User: This site on ClpS, the ATP-dependent Clp protease adaptor from Phycisphaerae, mixes greasy side chains with polar and charged ones. A binder has to cover that surface while compensating for the water it displaces.

The target sequence: MSQATQTAPETATETVVAPKPMRAGPMGPWAVIVHNDNINTFDFVIRCLREIARLEMNMAVTKTNEIHHEGASQVTHTHREHAELICERLQGRGLTVTVEPA

The starting 91-residue minibinder: GAYFSGPDGQLVPIPDDDGRLNAFAIVNRPPDQPLRMRLYPSDPDREIGLDNYEEVDMADFPDLEPLPDSYEETERRAAAVFRRFRRRRRR

Co-folded model of the target and the binder:
């Protein structure tokens, strides 16, 4: 007679955690935020946003202007892992970047 | 900071009639120096490059007065200069 080595787990009240909806529109659960600095030129920041954050030119110019005038801008919103990747790449270019829940 | 950033620099978008960004200018007015402008044209179907700009000397536009103090008027001036620069580049 074989014995099962698995003991039954203790009874616990399971709480059904409502799944968070996946971000499907332009605003995701996580924001990539670029902060102003006095080092990087406008054209360099615009290029970084186009190449790494994949913004259209009009949005890259708009966000760069916002960074300059407001001190920071949420340049894109996406899923967490993607936001962290964008942040790392922008930081690698010398920009000051954070990721926060949106 | 950088040549076209910091407190004396201004980023000026220049949209076309279709609402798309046609070009932009980076404008700088250092103290005791004339206004300096770089125009970054965005031709249709072309990528914008960091080296694809025109330096603008206001002596080339004697009918446009330099603007000492206002970001709003600098924006209008940059757009006017860009329209004239675009005309000159047509071939």
């Amino acid at each position: 007679m074989s014995q099962a080595t698995q003991t039954a787990p203790e009874t616990a009240t399971e709480t059904v955690v409502a799944p968070k909806p996946m971000r499907a529109g332009p605003m995701g659960p996580w924001a990539v935020i670029v902060h102003n600095d006095n080092i990087n030129t406008f054209d360099f920041v615009i290029r970084c946003l186009r190449e790494i954050a994949r913004l259209e030119m009009n949005m890259a110019v708009t966000k760069t202007n916002e960074i300059h005038h407001e001190g920071a801008s949420q340049v894109t919103h996406t899923h967490r892992e993607h936001a962290e990747l964008i942040c790392e790449r922008l930081q690698g270019r010398g920009l000051t970047v954070t990721v926060e829940p949106a | 900071g950088a040549y076209f950033s910091g407190p004396d620099g201004q980023l000026v978008p220049i949209p076309d009639d279709d609402g798309r960004l046609n070009a932009f200018a980076i404008v700088n007015r250092p103290p005791d120096q004339p206004l300096r402008m770089r125009l970054y044209p965005s031709d249709p179907d072309r990528e914008i490059g960091l080296d694809n700009y025109e330096e603008v000397d206001m002596a080339d536009f004697p009918d446009l007065e330099p603007l000492p103090d206002s970001y709003e008027e600098t924006e209008r001036r940059a757009a006017a200069v860009f329209r004239r620069f675009r005309r000159r580049r047509r071939r």

Where do they meet?

Reply: Mainly along the target's helices, around its F42, I46, M57 and V61. All structures, gains and losses here are computed estimates, not measurements. Residues belong to the binder unless marked as the target's, and the baseline is the best design so far.

User: Loop residue Y3 grazes target T41, while P15, on the first strand, has no steady contact. What do Y3->F and P15->R do to predicted affinity?

Reply: They raise it greatly, and both enter the baseline. R15 hydrogen-bonds to target N58 and T62, F3 brushes target N40, T41 and F42, and P13 now meets target V61. Arginine's reach to polar partners plausibly helps, though neither substitution is tested alone.

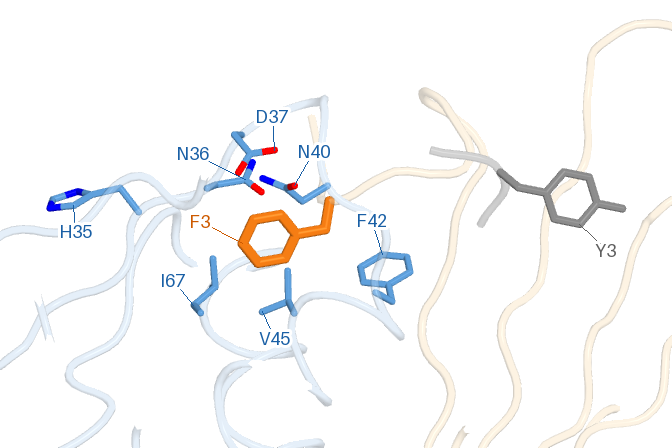
Y3->F, with the old binder overlaid on the new pose, shows the old side chain gray, the new orange, and target residues including N40 and F42 blue. Throughout, dashed lines are the polar contacts of just the one model drawn; the description keeps to bonds found in a majority of the models.

User: G9, on the first strand, skims target F42 and H68; loop G1 and helical A79 lack steady contacts. Is the G1->Q, G9->A, A79->R variant modelled as tighter or looser?

Reply: Tighter, by prediction, so all three carry forward. Q1 grazes target T41, A9 keeps glycine's light contacts, and R79 makes none. Alanine may stiffen the strand, but the contacts explain little.

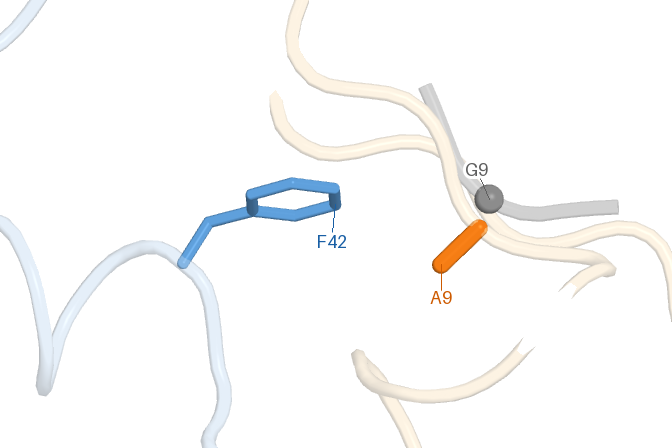
G9->A beside target F42.

User: First-strand Q10 brushes target F42, while loop R46 and helical T74 have no partners there. Might Q10->E, R46->D and T74->A be expected to weaken binding?

Reply: Yes, poorer binding is expected, although E10 gains a hydrogen bond to target H69. D46 and A74 stay out of contact, leaving the loss unexplained.

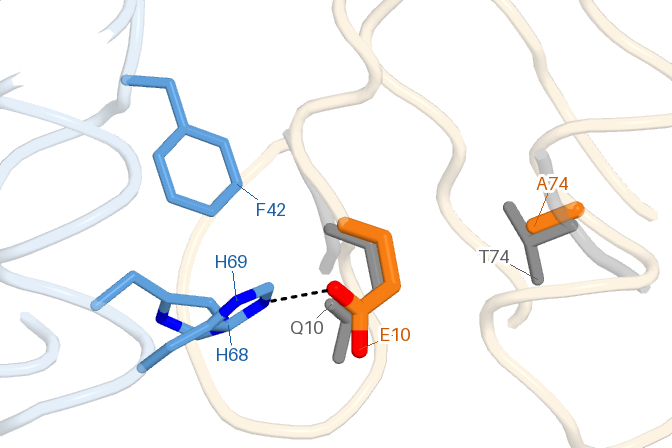
Q10->E and T74->A, with target F42, H68 and H69.

User: Loop F4 rests on target T41, and third-strand R38 grazes target D43. How do F4->H and R38->S affect affinity?

Reply: Predicted affinity falls. H4 only skims target N40, and S38 loses contact. F3 takes over against target T41, apparently without making up for the missing phenyl ring or the positive charge near target D43.

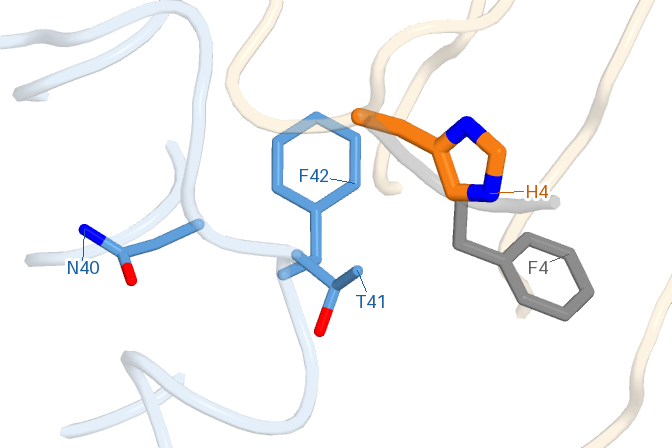
F4->H near target N40, T41 and F42.

User: Q1 lightly contacts target T41, as A9 does target F42 and H68. Is the variant with Q1->N and A9->Q tighter or looser?

Reply: Looser, in the model. N1 still grazes target T41, Q9 presses on target F42, and F4 adds packing with target N36, D37 and V45. These added contacts don't account for the decline.

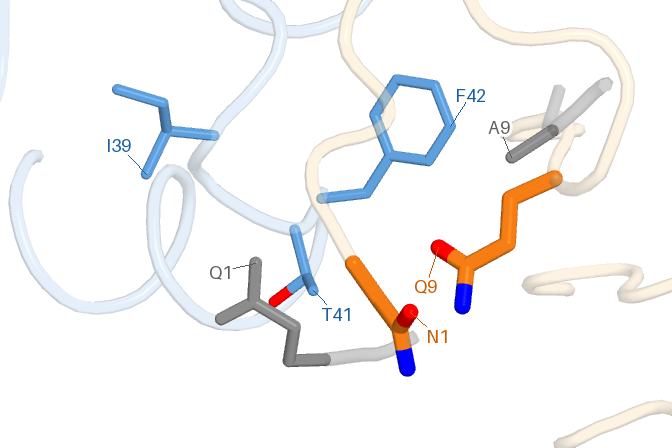
A9->Q and Q1->N, with target I39, T41 and F42.

User: F4 lies against target T41, and loop L21 against target N58 and V61. Might F4->D with L21->I bind more poorly?

Reply: Yes, far poorer binding is expected. Both new residues keep those partners and F24 reaches target M57, but the binder shifts. R15 loses both hydrogen bonds, and D51 loses its salt bridge to target R47. The new charge or isoleucine's branching may disturb the seating.

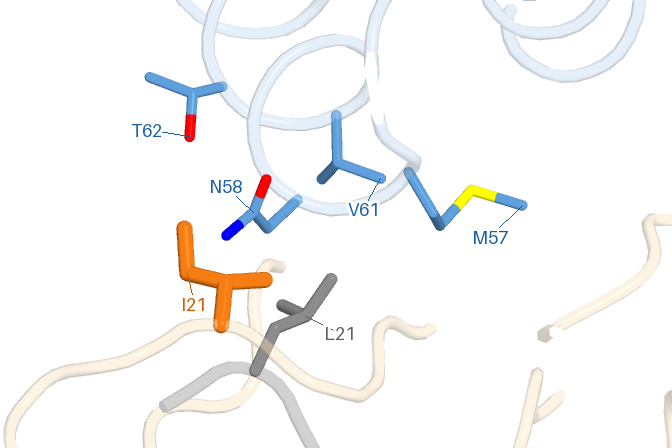
L21->I beside target M57, N58, V61 and T62.

User: What do Q1->E, A9->T, L21->F and D51->A do to affinity? Q1 and A9 touch lightly, L21 covers target N58 and V61, and loop D51 pairs with target R47.

Reply: They lower it sharply in the prediction. T9 packs against target F42, F21 adds target M57, and L11 gains contacts. However, E1 disengages, the salt bridge disappears, R15 releases target T62, and L50 trades target I46 and M57 for target D43. Those losses probably outweigh the gains.

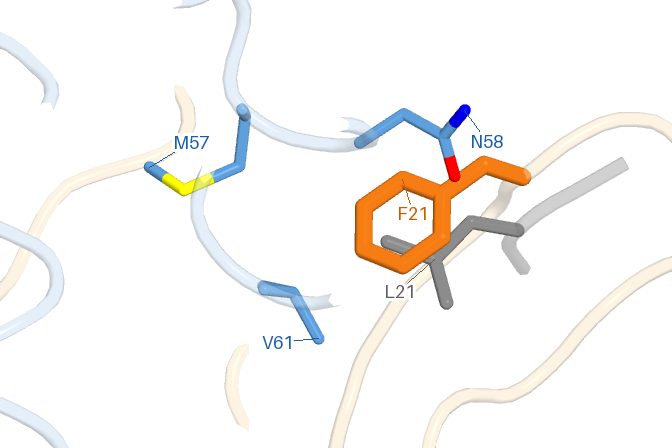
L21->F with target M57, N58 and V61.

User: A9 skims target F42 and H68, while loop L50 nestles against target I46, R47 and M57. Is A9->K with L50->N tighter or looser?

Reply: It is computed to be much looser. K9 leans on target F42, but N50 holds no steady contact and the D51 salt bridge goes. A shorter, polar amide seems a poor replacement for leucine on this largely greasy patch, though K9 may contribute.

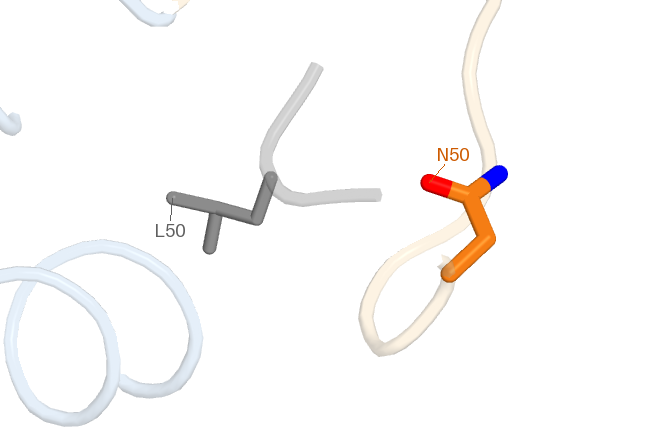
L50->N, with the old binder overlaid on the new pose and no target residue close enough to draw.

User: A9 and Q10 brush target F42, R15 bonds to target N58 and T62, and second-strand I26 sits on target F42 and D43. Might A9->V, Q10->A, R15->S and I26->W weaken binding?

Reply: Yes, a large loss is expected, and no reliable bound arrangement emerges. Tryptophan may be too bulky and serine too short, but new contacts cannot be assigned.

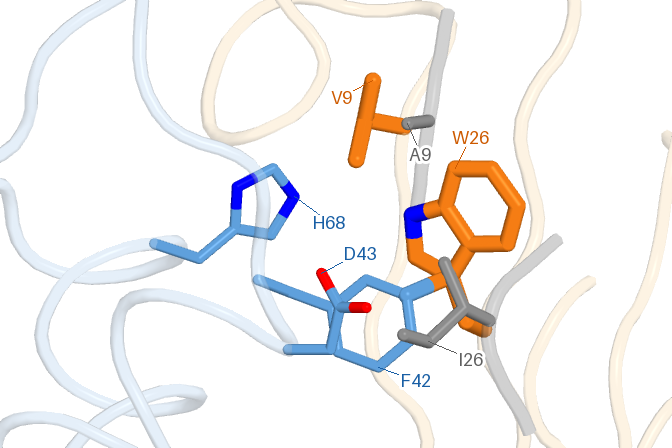
A9->V and I26->W, with target F42, D43 and H68.

User: Loop S5 rests on target T41, L50 covers target I46, R47 and M57, and D51 forms its salt bridge. What do S5->G, L50->R and D51->E do?

Reply: They lower predicted affinity. G5 and E51 lose steady contact, and R50 puts positive charge beside target R47. Repulsion and lost packing are likely costs; keeping an acid at 51 does not preserve the bridge here.

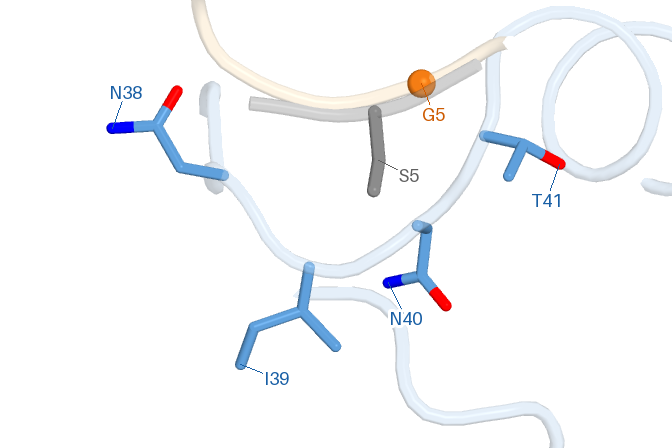
S5->G near target N38, I39, N40 and T41.

User: First-strand L11 fits against target F42, I46, T64 and N65. S5 meets target T41, R15 has its hydrogen bonds, and helical A80 has no partner. Is S5->D, L11->I, R15->F, A80->R a tighter or looser variant?

Reply: The prediction is looser. D5 hydrogen-bonds to the backbone of target F42, and Q1, F3 and F4 gain contacts. But I11 misses target I46, P13 leaves target V61, and F15 and R80 engage nothing. Gains around the target's loop apparently cannot repay losses along its helices.

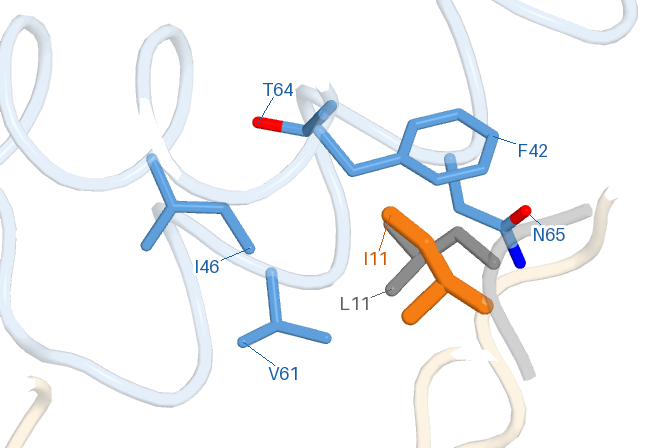
L11->I among target F42, I46, V61, T64 and N65.

User: Loop residues P7 and I48 respectively graze target N38 and pack against target M57. I26 covers target F42 and D43, and R38 skims the latter. Might P7->S, I26->W, R38->L and I48->E bind more poorly?

Reply: Yes, much more poorly by prediction, with no dependable placement. Tryptophan at 26 is again suspect, though a charge beside the target's methionine could also be costly.

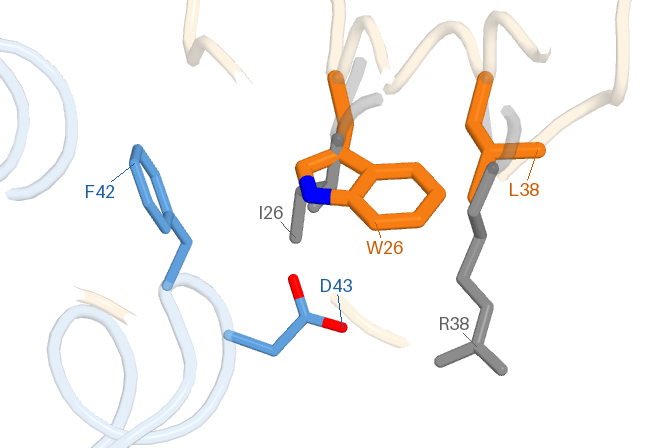
I26->W and R38->L, with target F42 and D43.

User: L11 lies by target F42 and I46, R15 and L21 both engage target N58, and R38 brushes target D43. What do L11->E, R15->Y, L21->Q and R38->I do to affinity?

Reply: Computed affinity drops steeply, and the binder's position becomes uncertain. Making both leucines polar probably undermines hydrophobic packing, and burying glutamate would carry a heavy desolvation cost.

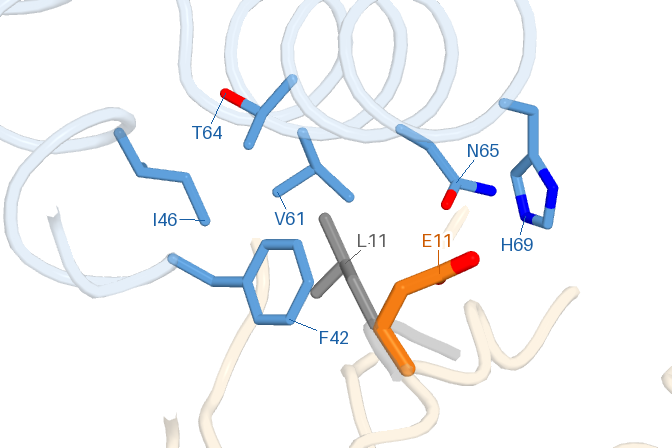
L11->E, overlaid on the earlier design's pose, with target residues including F42, I46 and V61.

User: Q10 grazes target F42, while loop residues E55 and P66 and helical F85 lack steady contacts. Is the Q10->E, E55->D, P66->G, F85->Y variant tighter or looser?

Reply: Tighter, the model suggests, and all four join the baseline. E10 lightly meets target F42, H68 and H69; the others remain out of contact. Q10->E also appears in an earlier losing variant, so its companions seem to matter, in ways the contacts don't reveal.

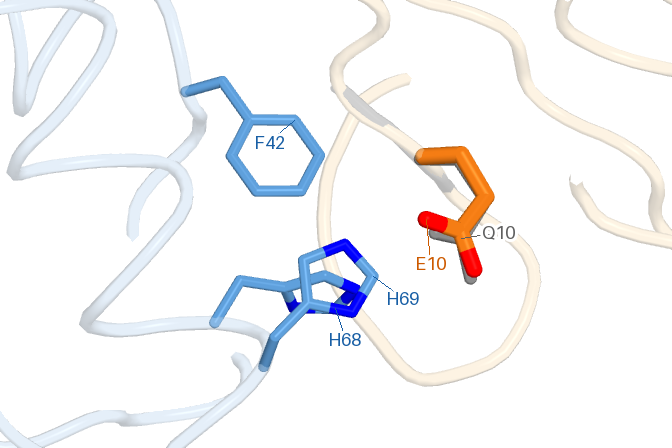
Q10->E beside target F42, H68 and H69.

User: First-strand P13 rests on target V61, and loop G49 skims target M57. Might P13->V and G49->Y weaken binding?

Reply: Yes, much weaker binding is expected. V13 meets target N65 instead, Y49 finds no partner, and the binder shifts. Hydrogen bonds from F4, S5 and A9 to target F42, N38 and H68, respectively, vanish. Proline and glycine may support backbone shapes that align these distant contacts.

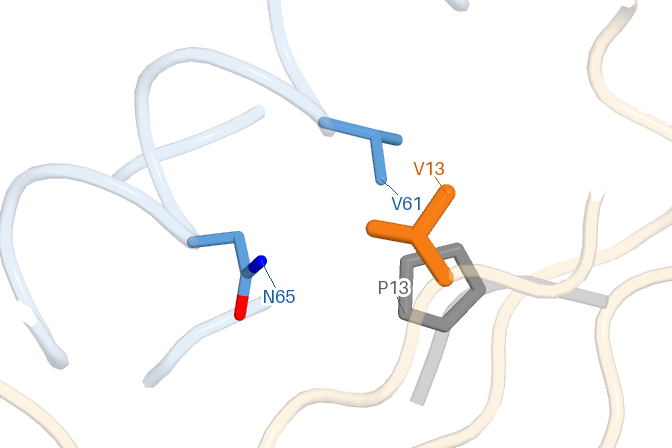
P13->V with target V61 and N65.

User: L11 contacts target F42, I46, V61, T64 and N65, and R15 bonds to target N58 and T62. Third-strand Y40 brushes target D43, and I48 meets target M57. What do L11->Y, R15->F, Y40->M and I48->L do?

Reply: They greatly reduce predicted affinity, leaving no trustworthy pose. Tyrosine may overfill leucine's space, and phenylalanine cannot supply arginine's hydrogen bonds, but the effects are not separable.

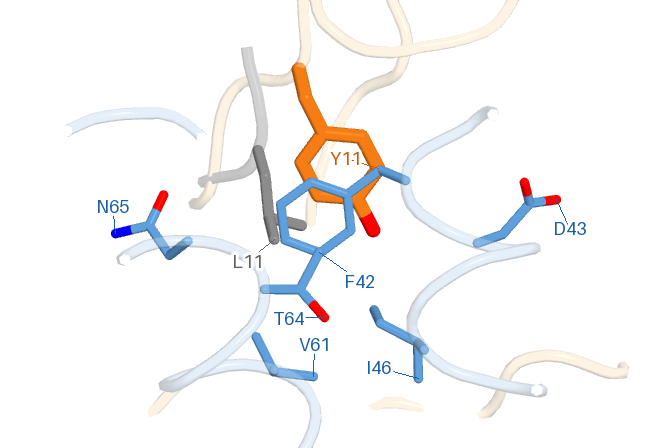
L11->Y among target residues including F42, I46, V61 and N65.

User: Which design comes out best?

Reply: The one carrying G1->Q, Y3->F, G9->A, Q10->E, P15->R, E55->D, P66->G, A79->R and F85->Y. It has a confidently modelled interface and is predicted to bind far better than the start.

Its sequence: QAFFSGPDAELVPIRDDDGRLNAFAIVNRPPDQPLRMRLYPSDPDREIGLDNYEDVDMADFPDLEGLPDSYEETERRARAVFRRYRRRRRR

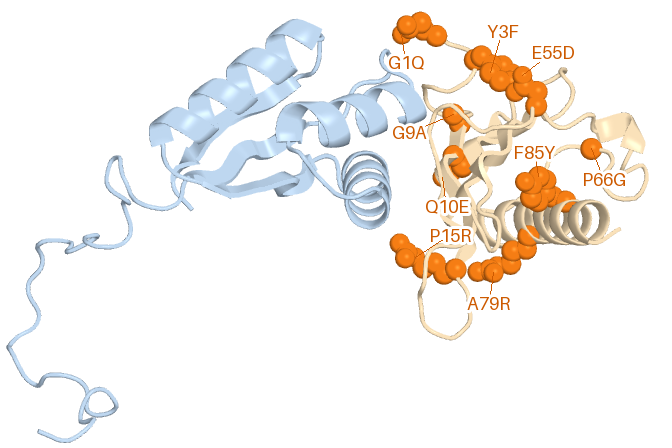
The final complex, with the target pale blue, the binder pale orange and substituted side chains as orange spheres.

User: What does this target want from a binder?

Reply: The predictions favor a closely fitted hydrophobic center: L11 against target F42, I46 and V61, supported by P13, L21, F24 and I26, with I48 and L50 covering target M57. Around it, they favor a long hydrogen-bond donor, R15, for target N58 and T62, and a short acid, D51, for target R47. F4, S5 and a small A9 add hydrogen bonds involving backbone atoms, while Y71 rests on target H69.

They disfavor variants that make the central residues polar or bulkier, put positive charge beside target R47, or replace R15. Even leucine-to-isoleucine swaps accompany predicted losses, and extra contacts alone promise nothing. Because every variant combines substitutions, these preferences remain inferences.